A nanobody against a DUF4160 domain protein

The surface covered by the nanobody comprised a helix, a strand and a neighbouring loop of the target, a DUF4160 domain-containing protein from Pseudomonadota. All structures were predicted, and every verdict on binding was computed from them rather than measured.

Target sequence: MVTTARFDDVRVVIYSNDHRPCHVHVMNWEHEAVFHLRCPEGPPQLRINYGFTYRRLKLLCALLTEDLAYQCQQWKEIHGDFD

Starting nanobody: DVQLVESGGGLVQPGGSLRLSCAYSGSDSNIQFMDWYRQAPGKERELVAGILLFEDPSADSTNYADSVKGRFTISRDSAKNTVYLQMNSLKPEDTAVYYCNAFKLGKGSASDYWGQGTQVTVSS

The two are predicted to dock like this:
């Protein structure tokens, strides 16, 4: 598992043993969400949500959109390809 | 840019129903969050209901303000690029201008887009 970003109580994670298509896990001690990055163009799309509020998901999606190029590069370094 | 057009507002008696529509269009229709807000005279604009749009519409996720849960239902018709707000058991407190909002994600930023609003009046 690779932590690719941190925001307040939330970290963004790529698992080395995960499956395509390109995605990230966003988590804190209590909640988790999975976003398809849709590399390289995006925008990220929510796939699964465990406990984050609607307003929090909007913020997370916006933050991932701003950081998309870096997140896609990290995925490619770990998995070799986007899909 | 996204363009939003609300319709379906009007005057209704307490206990009645209305269905609001928000048609959306624009150069890039990759919109994932659509909301209804309302604003009564002298009050701040408040979120009423929101819908998170998935590629598969059966997976759509909805959110409601406590004051409208059980009475209002947000939904969409992806073939018509339209989001609906079904408002049942209307109360005088629901009187407001209702606004459709789209939250669009783009390179380097996220932007809110607003319609012009549609008046809902609940009065005997």
């Amino acid at each position: 598992m690779v932590t690719t970003a941190r925001f307040d109580d939330v970290r963004v994670v790529i698992y080395s043993n995960d499956h395509r298509p390109c995605h990230v896990h966003v988590m804190n001690w209590e909640h988790e969400a999975v976003f398809h990055l849709r590399c390289p163009e995006g925008p990220p799309q929510l796939r699964i949500n465990y406990g984050f509020t609607y307003r929090r998901l909007k913020l997370l999606c916006a933050l991932l959109t701003e950081d998309l190029a870096y997140q896609c590069q990290q995925w490619k370094e770990i998995h070799g390809d986007f899909d | 840019d996204v363009q939003l057009v609300e319709s379906g507002g009007g005057l209704v008696q307490p206990g009645g129903s209305l269905r609001l529509s928000c048609a959306y269009s624009g150069s890039d229709s990759n919109i994932q969050f659509m909301d209804w807000y309302r604003q009564a005279p002298g009050k701040e604009r408040e979120l009423v209901a929101g819908i998170l749009l998935f590629e598969d519409p059966s997976a759509d996720s909805t959110n409601y303000a406590d004051s409208v849960k059980g009475r209002f239902t947000i939904s969409r018709d992806s073939a018509k690029n339209t989001v609906y707000l079904q408002m049942n058991s209307l109360k005088p407190e629901d009187t407001a201008v209702y606004y459709c909002n789209a939250f669009k994600l783009g390179k380097g930023s996220a932007s809110d887009y607003w319609g012009q609003g549609t008046q809902v009046t609940v009065s005997s």

Residues were numbered sequentially along each chain, not by an antibody scheme. At the start, the binder's CDR1 spanned the target's loop and helix, CDR2 met the strand around Leu46 and the helix at Tyr54, and CDR3 lay against Pro43 and the helix. Each variant was made from the running best and compared with it.

The first mutation, Phe54Ala, removed a CDR2 ring that rested on the target's Leu46 and Arg47. Checked in silico, it looked like a large upgrade and became the running best. Alanine kept only the Leu46 contact, while the binder's Leu52 gained the target's Tyr54 and Leu57. The rigid ring had probably kept CDR2 from seating well.

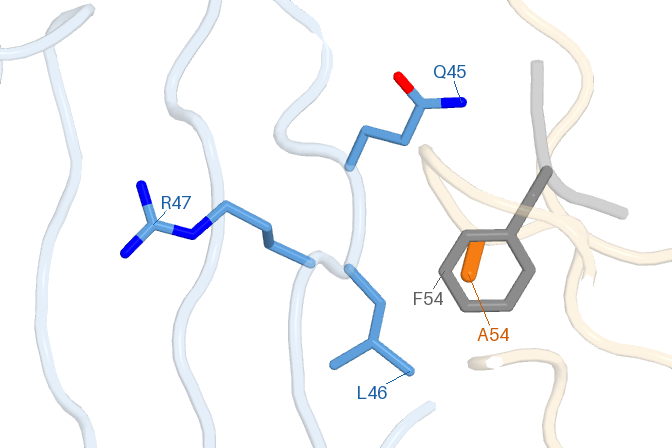
Phe54Ala beside the target's Gln45, Leu46 and Arg47, with the old side chain gray, the new one orange and target residues blue. Only one of the repeated predictions is pictured each time, with dashes for its possible hydrogen bonds; the text follows the consensus of the predictions, so the two can differ.

Leu53Thr/Ala54Phe/Glu55Arg altered three adjacent binder residues. Leu53 had made a backbone hydrogen bond to the target's Gln45, Ala54 had touched Leu46, and Glu55 had bonded to His36 and the Leu46 backbone. The predicted effect was to weaken binding. The pose shifted, and although the restored ring reached Arg47, neither Thr53 nor Arg55 held a steady contact. A positive charge near the target's Arg47 may have compounded the ring's bulk.

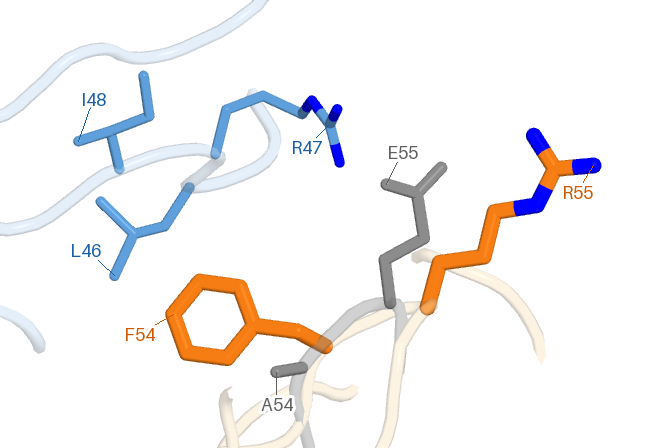
Glu55Arg and Ala54Phe near the target's Leu46, Arg47 and Ile48, with the old binder laid onto the new pose.

In Ser29Arg/Phe103Leu/Ala110Val, the outgoing serine had a backbone hydrogen bond to the target's Arg38, the phenylalanine lay on Lys58, and the alanine had no steady partner. The combination probably improved binding, by prediction, and was carried forward. Arg29 kept the bond and packed against Arg38 despite their like charges, Leu103 stayed on Lys58, and Val110 found no steady contact. The added packing may have helped, but no mutation could be credited alone.

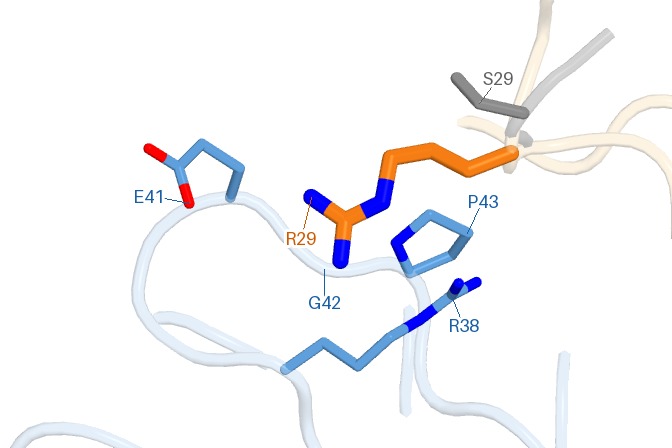
Ser29Arg beside the target's Arg38, Glu41, Gly42 and Pro43.

Arg29Tyr/Leu52Ile/Ala54Pro replaced the binder's contact with Arg38, a leucine lying among the target's Leu46, Tyr54 and Leu57, and the alanine on Leu46. The variant merited a look because it sharply impaired predicted binding. Ile52 kept the leucine's partners, but the pose moved, Tyr29 lost its hold and Pro54 only grazed the strand. Proline restricts the backbone and may have distorted CDR2.

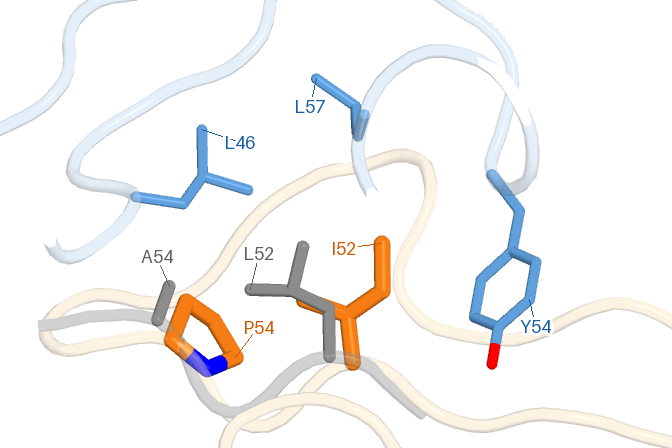
Leu52Ile and Ala54Pro with the target's Leu46, Tyr54 and Leu57.

Phe33Val/Gly106Arg exchanged a ring spread over the target's Tyr54, Leu57, Lys58 and Cys61, and a glycine that brushed Thr65. The modelled complex suggested essentially unchanged binding, and the running best stood. Val33 touched only Lys58, and Arg106 skimmed Thr65 and Glu66. The binder's Gln32 and Leu52 picked up Cys61 and Lys58 respectively, perhaps compensating for the ring.

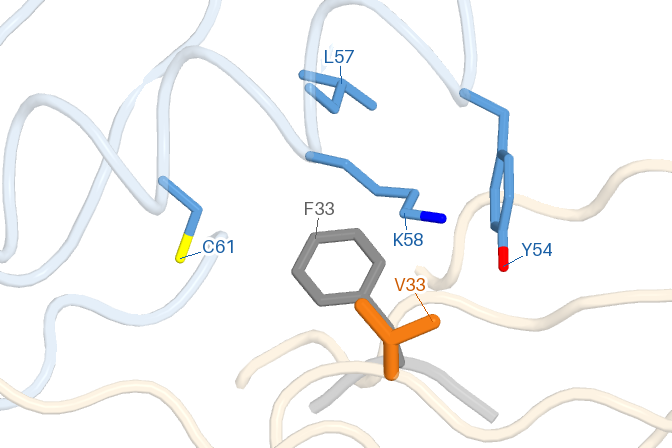
Phe33Val against the target's Tyr54, Leu57, Lys58 and Cys61.

Gly50Lys added a long side chain where the binder had only just reached the target's Tyr54. In silico, it looked like a downgrade. Lysine packed on Tyr54, but contacts rearranged as far away as the binder's Arg29, which let go of Arg38. The site may have had too little room, or the charge may have suited a helix bearing Lys58 poorly.

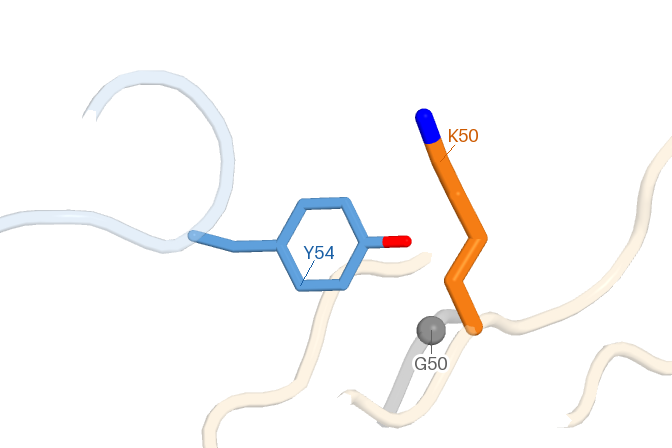
Gly50Lys beside the target's Tyr54.

Asn30Tyr/Phe33Val/Leu52Ile changed an asparagine on the target's Pro43, the ring on the helix, and the leucine between Leu46, Tyr54 and Leu57. Its computed effect was to strengthen binding, and it became the running best. Tyr30 lay on Pro43, Val33 kept Lys58, and Ile52 added Lys58 to the leucine's contacts. Aromatic rings pack well on proline, and the two branched side chains may have fitted together, though their contributions were not separated.

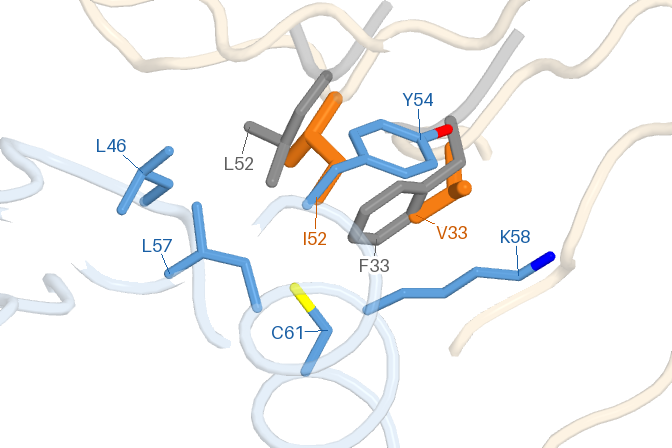
Leu52Ile and Phe33Val with the target's Leu46, Tyr54, Leu57, Lys58 and Cys61.

Val33Glu/Ala54Phe/Val110Thr replaced binder residues resting, respectively, on the target's Lys58, on Leu46, and on Ala62 and Thr65. It probably impaired binding severely, according to the prediction. Glu33 formed a salt bridge with Lys58, and the ring touched Leu46 through Asn49 as well as Leu57. Yet the pose shifted, Thr110 lost steady contact and Arg29 left Arg38. As in the earlier comparisons, the ring seemed to win local contacts at the expense of overall fit.

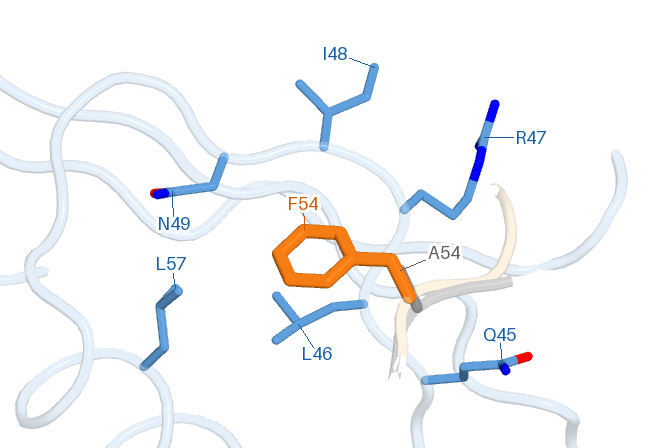
Ala54Phe with the target's Gln45 through Asn49 and Leu57.

Leu53Lys/Ala54Lys put positive charges in place of a leucine that by now only brushed the target's Gln45 and the alanine on Leu46. The pair was of interest because it scarcely moved predicted binding, and it was not retained. Lys53 remained peripheral and Lys54 packed on Leu46. The binder evidently tolerated length at position 54, perhaps because lysine can bend away where a ring cannot.

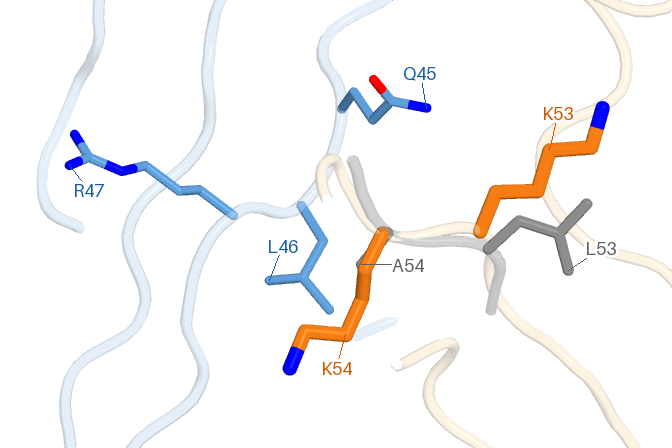
Ala54Lys and Leu53Lys along the target's Gln45, Leu46 and Arg47.

Arg29Tyr/Gly106Arg removed the glycine near the target's Thr65 and an arginine that now contacted Arg38 and Pro43 and hydrogen-bonded to the Gly42 backbone. The model suggested looser binding than in the running best. Tyr29 again found no steady partner, and Arg106 only grazed the helix. Since Gly106Arg had appeared in a neutral variant, losing arginine's reach into the target's loop was the likelier cause.

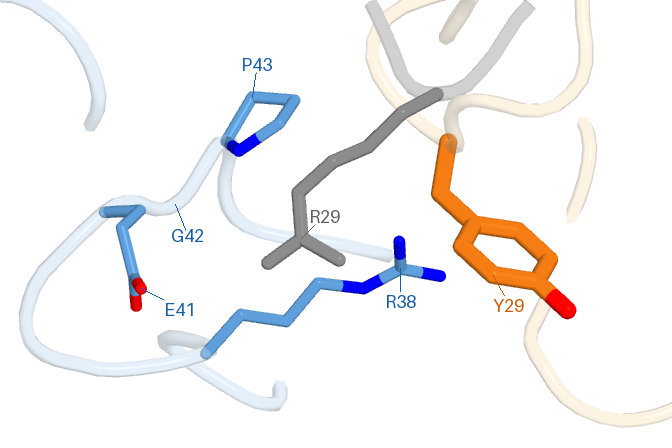
Arg29Tyr beside the target's Arg38, Glu41, Gly42 and Pro43.

Asp35Pro/Gly50Leu/Leu105Ile replaced an aspartate that hydrogen-bonded to the target's Tyr54 and paired with Lys58, the glycine near Tyr54, and a leucine on Pro43 and Thr65. Examined in silico, it looked like a major downgrade. No reliable pose emerged, so contacts could not explain the result. Proline might have disturbed the nanobody's fold, and leucine might have crowded the glycine's site.

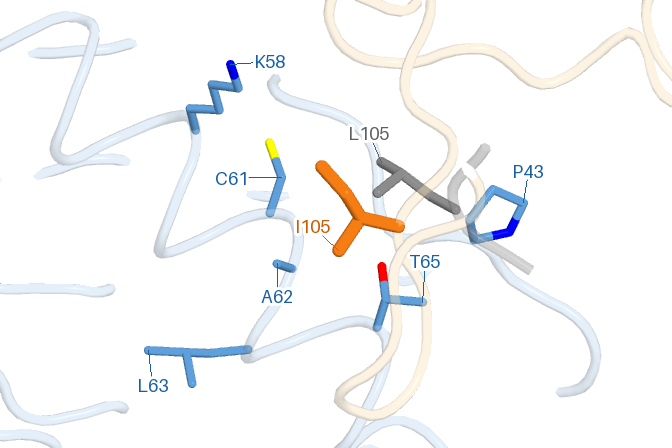
Leu105Ile near the target's Pro43, Cys61, Ala62 and Thr65, with the variant laid onto the earlier design's pose.

Tyr30Trp/Asp35Ser/Gly106Lys changed the ring on the target's Pro43, the aspartate bound to Tyr54 and Lys58, and the glycine by Thr65. Its effect was to leave predicted binding about as it was, so the running best remained. Trp30 spread across Glu41, Gly42 and Pro43, Ser35 lost the salt bridge, and Lys106 stayed marginal. The broader ring and new CDR3 contacts with Glu66 may have offset the loss.

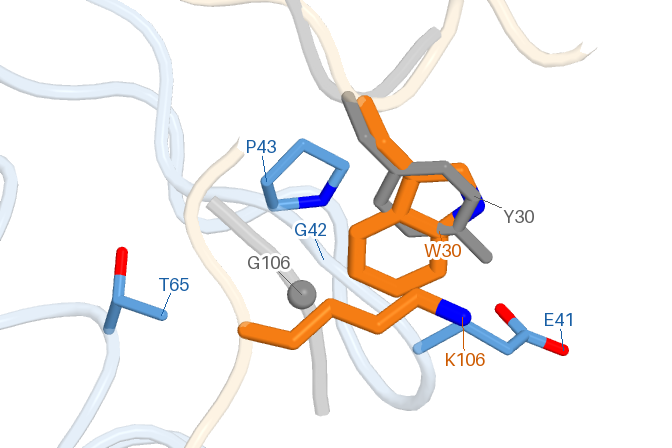
Tyr30Trp and Gly106Lys with the target's Glu41, Gly42, Pro43 and Thr65.

In Gln32Glu/Ile51Pro/Leu105Phe, the glutamine had hydrogen-bonded to the target's Pro44 backbone, the isoleucine's backbone had bonded to Tyr54, and the leucine had lain on Pro43 and Thr65. The computation indicated that binding was probably much impaired. The variant could not be placed with confidence, leaving the cause uncertain. Glutamate lacks glutamine's side-chain hydrogen-bond donor and proline lacks the backbone one, so either might have broken an attachment.

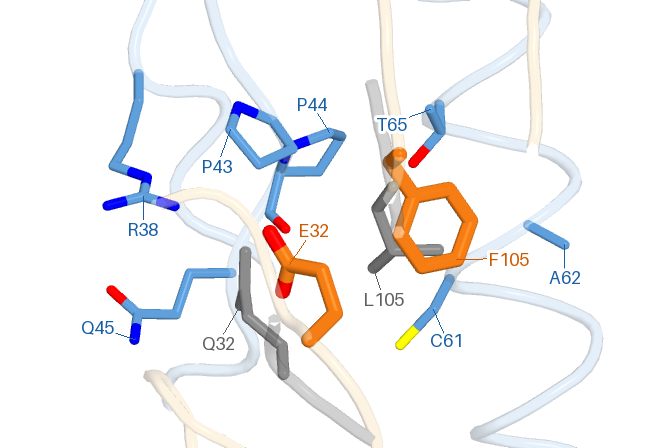
Leu105Phe and Gln32Glu near the target's Pro43, Pro44, Gln45 and Thr65, with the variant laid onto the earlier design's pose.

Gln32Pro/Asp35Ser/Ile52Val altered the same glutamine, the aspartate paired with the target's Lys58, and the isoleucine bridging strand and helix. It deserved attention because it greatly impaired modelled binding. Pro32 lost the bond to Pro44, Ser35 bonded only to Tyr54, and Val52 no longer reached Leu57 or Lys58. Asp35Ser had been tolerated in another combination, which cast suspicion on the proline and the shorter valine.

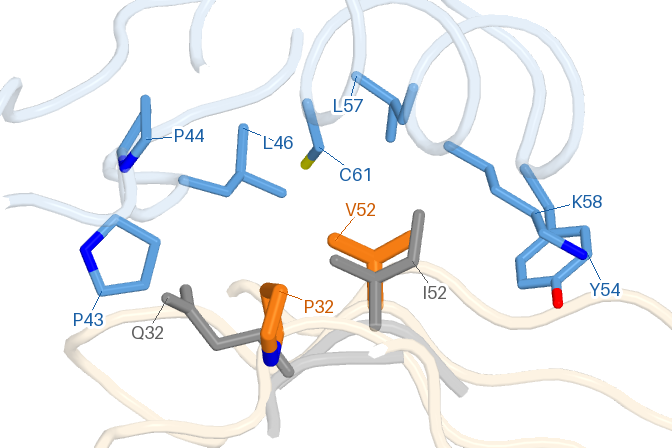
Ile52Val and Gln32Pro with the target's Pro43, Pro44, Leu46, Tyr54, Leu57 and Lys58.

Gly50Leu/Ile52Leu/Glu55Arg changed the glycine by the target's Tyr54, the bridging isoleucine, and a glutamate that bonded to His36 and the Leu46 backbone and formed a salt bridge with Arg47. Modelling suggested far looser binding and gave no dependable pose to interpret. Leucine had served at position 52 before, so bulk at 50 and charge reversal at 55 were the more plausible causes.

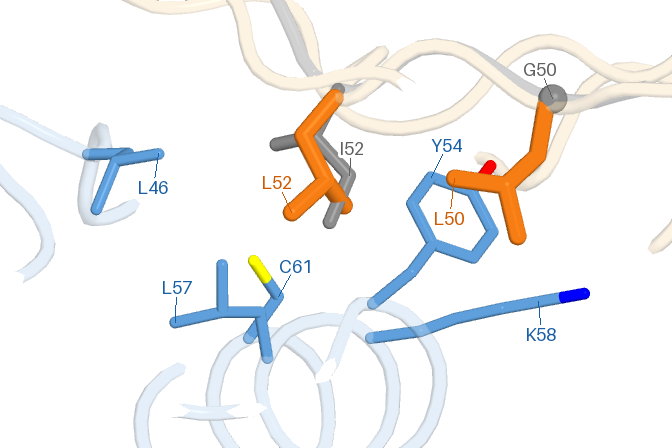
Ile52Leu and Gly50Leu near the target's Leu46, Tyr54 and Leu57, with the variant laid onto the earlier design's pose.

Leu53Phe/Glu55Asp enlarged the residue brushing the target's Gln45 and shortened the acid engaged with His36, Leu46 and Arg47. Checked in silico, it looked like an upgrade and became the running best. Phe53 only skimmed the strand. Asp55 kept the hydrogen bonds and packed on Arg47 without the salt bridge, while Arg29 lost its bond to Arg38. The shorter acid may have fitted more snugly, but the contacts did not clearly explain the gain.

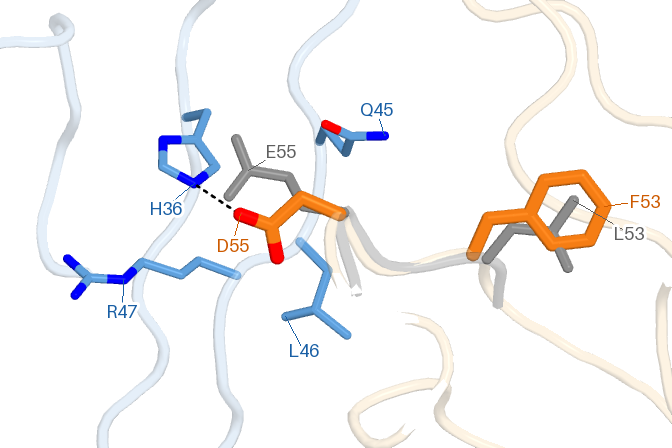
Glu55Asp and Leu53Phe with the target's His36, Gln45, Leu46 and Arg47.

Gly106Asn replaced the glycine at the edge of the target's Thr65. It left predicted binding much as it was and was not retained. Asparagine made equally slight contact, while the binder's Gly108 gained a backbone bond to Thr65 and Leu105 lost Cys61. Position 106 appeared to lie too far out to matter much.

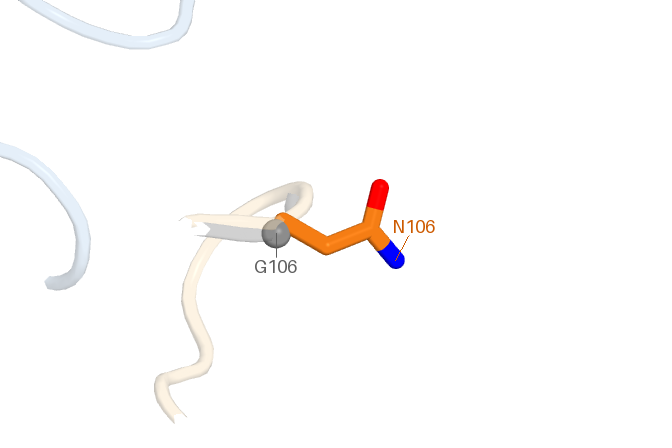
Gly106Asn, with no target residue close enough to be drawn.

The best design overall therefore carried Ser29Arg/Asn30Tyr/Phe33Val/Leu52Ile/Leu53Phe/Phe54Ala/Glu55Asp/Phe103Leu/Ala110Val. Its interface was confidently modelled, and its predicted binding was far better than that of the starting nanobody.

Final nanobody: DVQLVESGGGLVQPGGSLRLSCAYSGSDRYIQVMDWYRQAPGKERELVAGIIFADDPSADSTNYADSVKGRFTISRDSAKNTVYLQMNSLKPEDTAVYYCNALKLGKGSVSDYWGQGTQVTVSS

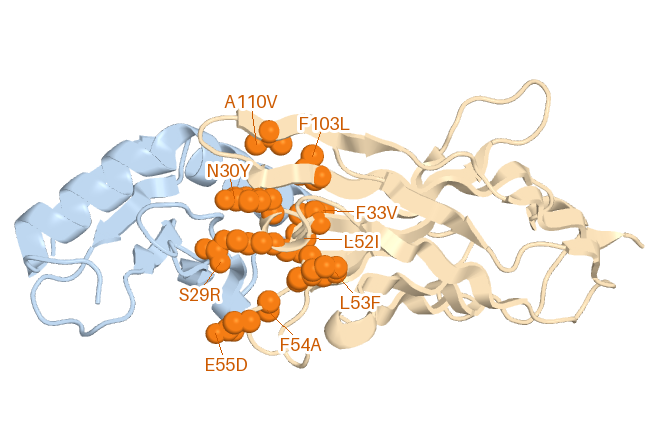
The whole final complex, with the target pale blue, the binder pale orange and side chains that differ from the start as orange spheres.

Along the target's strand, the predictions favoured a small residue at binder position 54, resting on Leu46, and an acid at 55, bonded to His36 and lying beside Arg47. Isoleucine at 52 bridged Leu46 and the helix. On that helix, Asp35 and the backbone of Ile51 held the target's Tyr54, while aliphatic side chains at 33, 103, 105 and 110 covered the face from Lys58 to Thr65. The target's loop suited arginine at 29, an aromatic ring at 30 against Pro43, and glutamine at 32 nearby. Binder positions 53 and 106 appeared permissive.

The predictions disfavoured phenylalanine at binder position 54 and lysine in place of Gly50, the two preferences established by single mutations. Leucine at 50, arginine at 55, tyrosine at 29 and proline at 32, 35, 51 or 54 also appeared only in poorer variants, though always alongside other changes. Overall, the modelled target preferred side chains that let CDR2 settle between strand and helix to larger ones that merely touched more of its surface.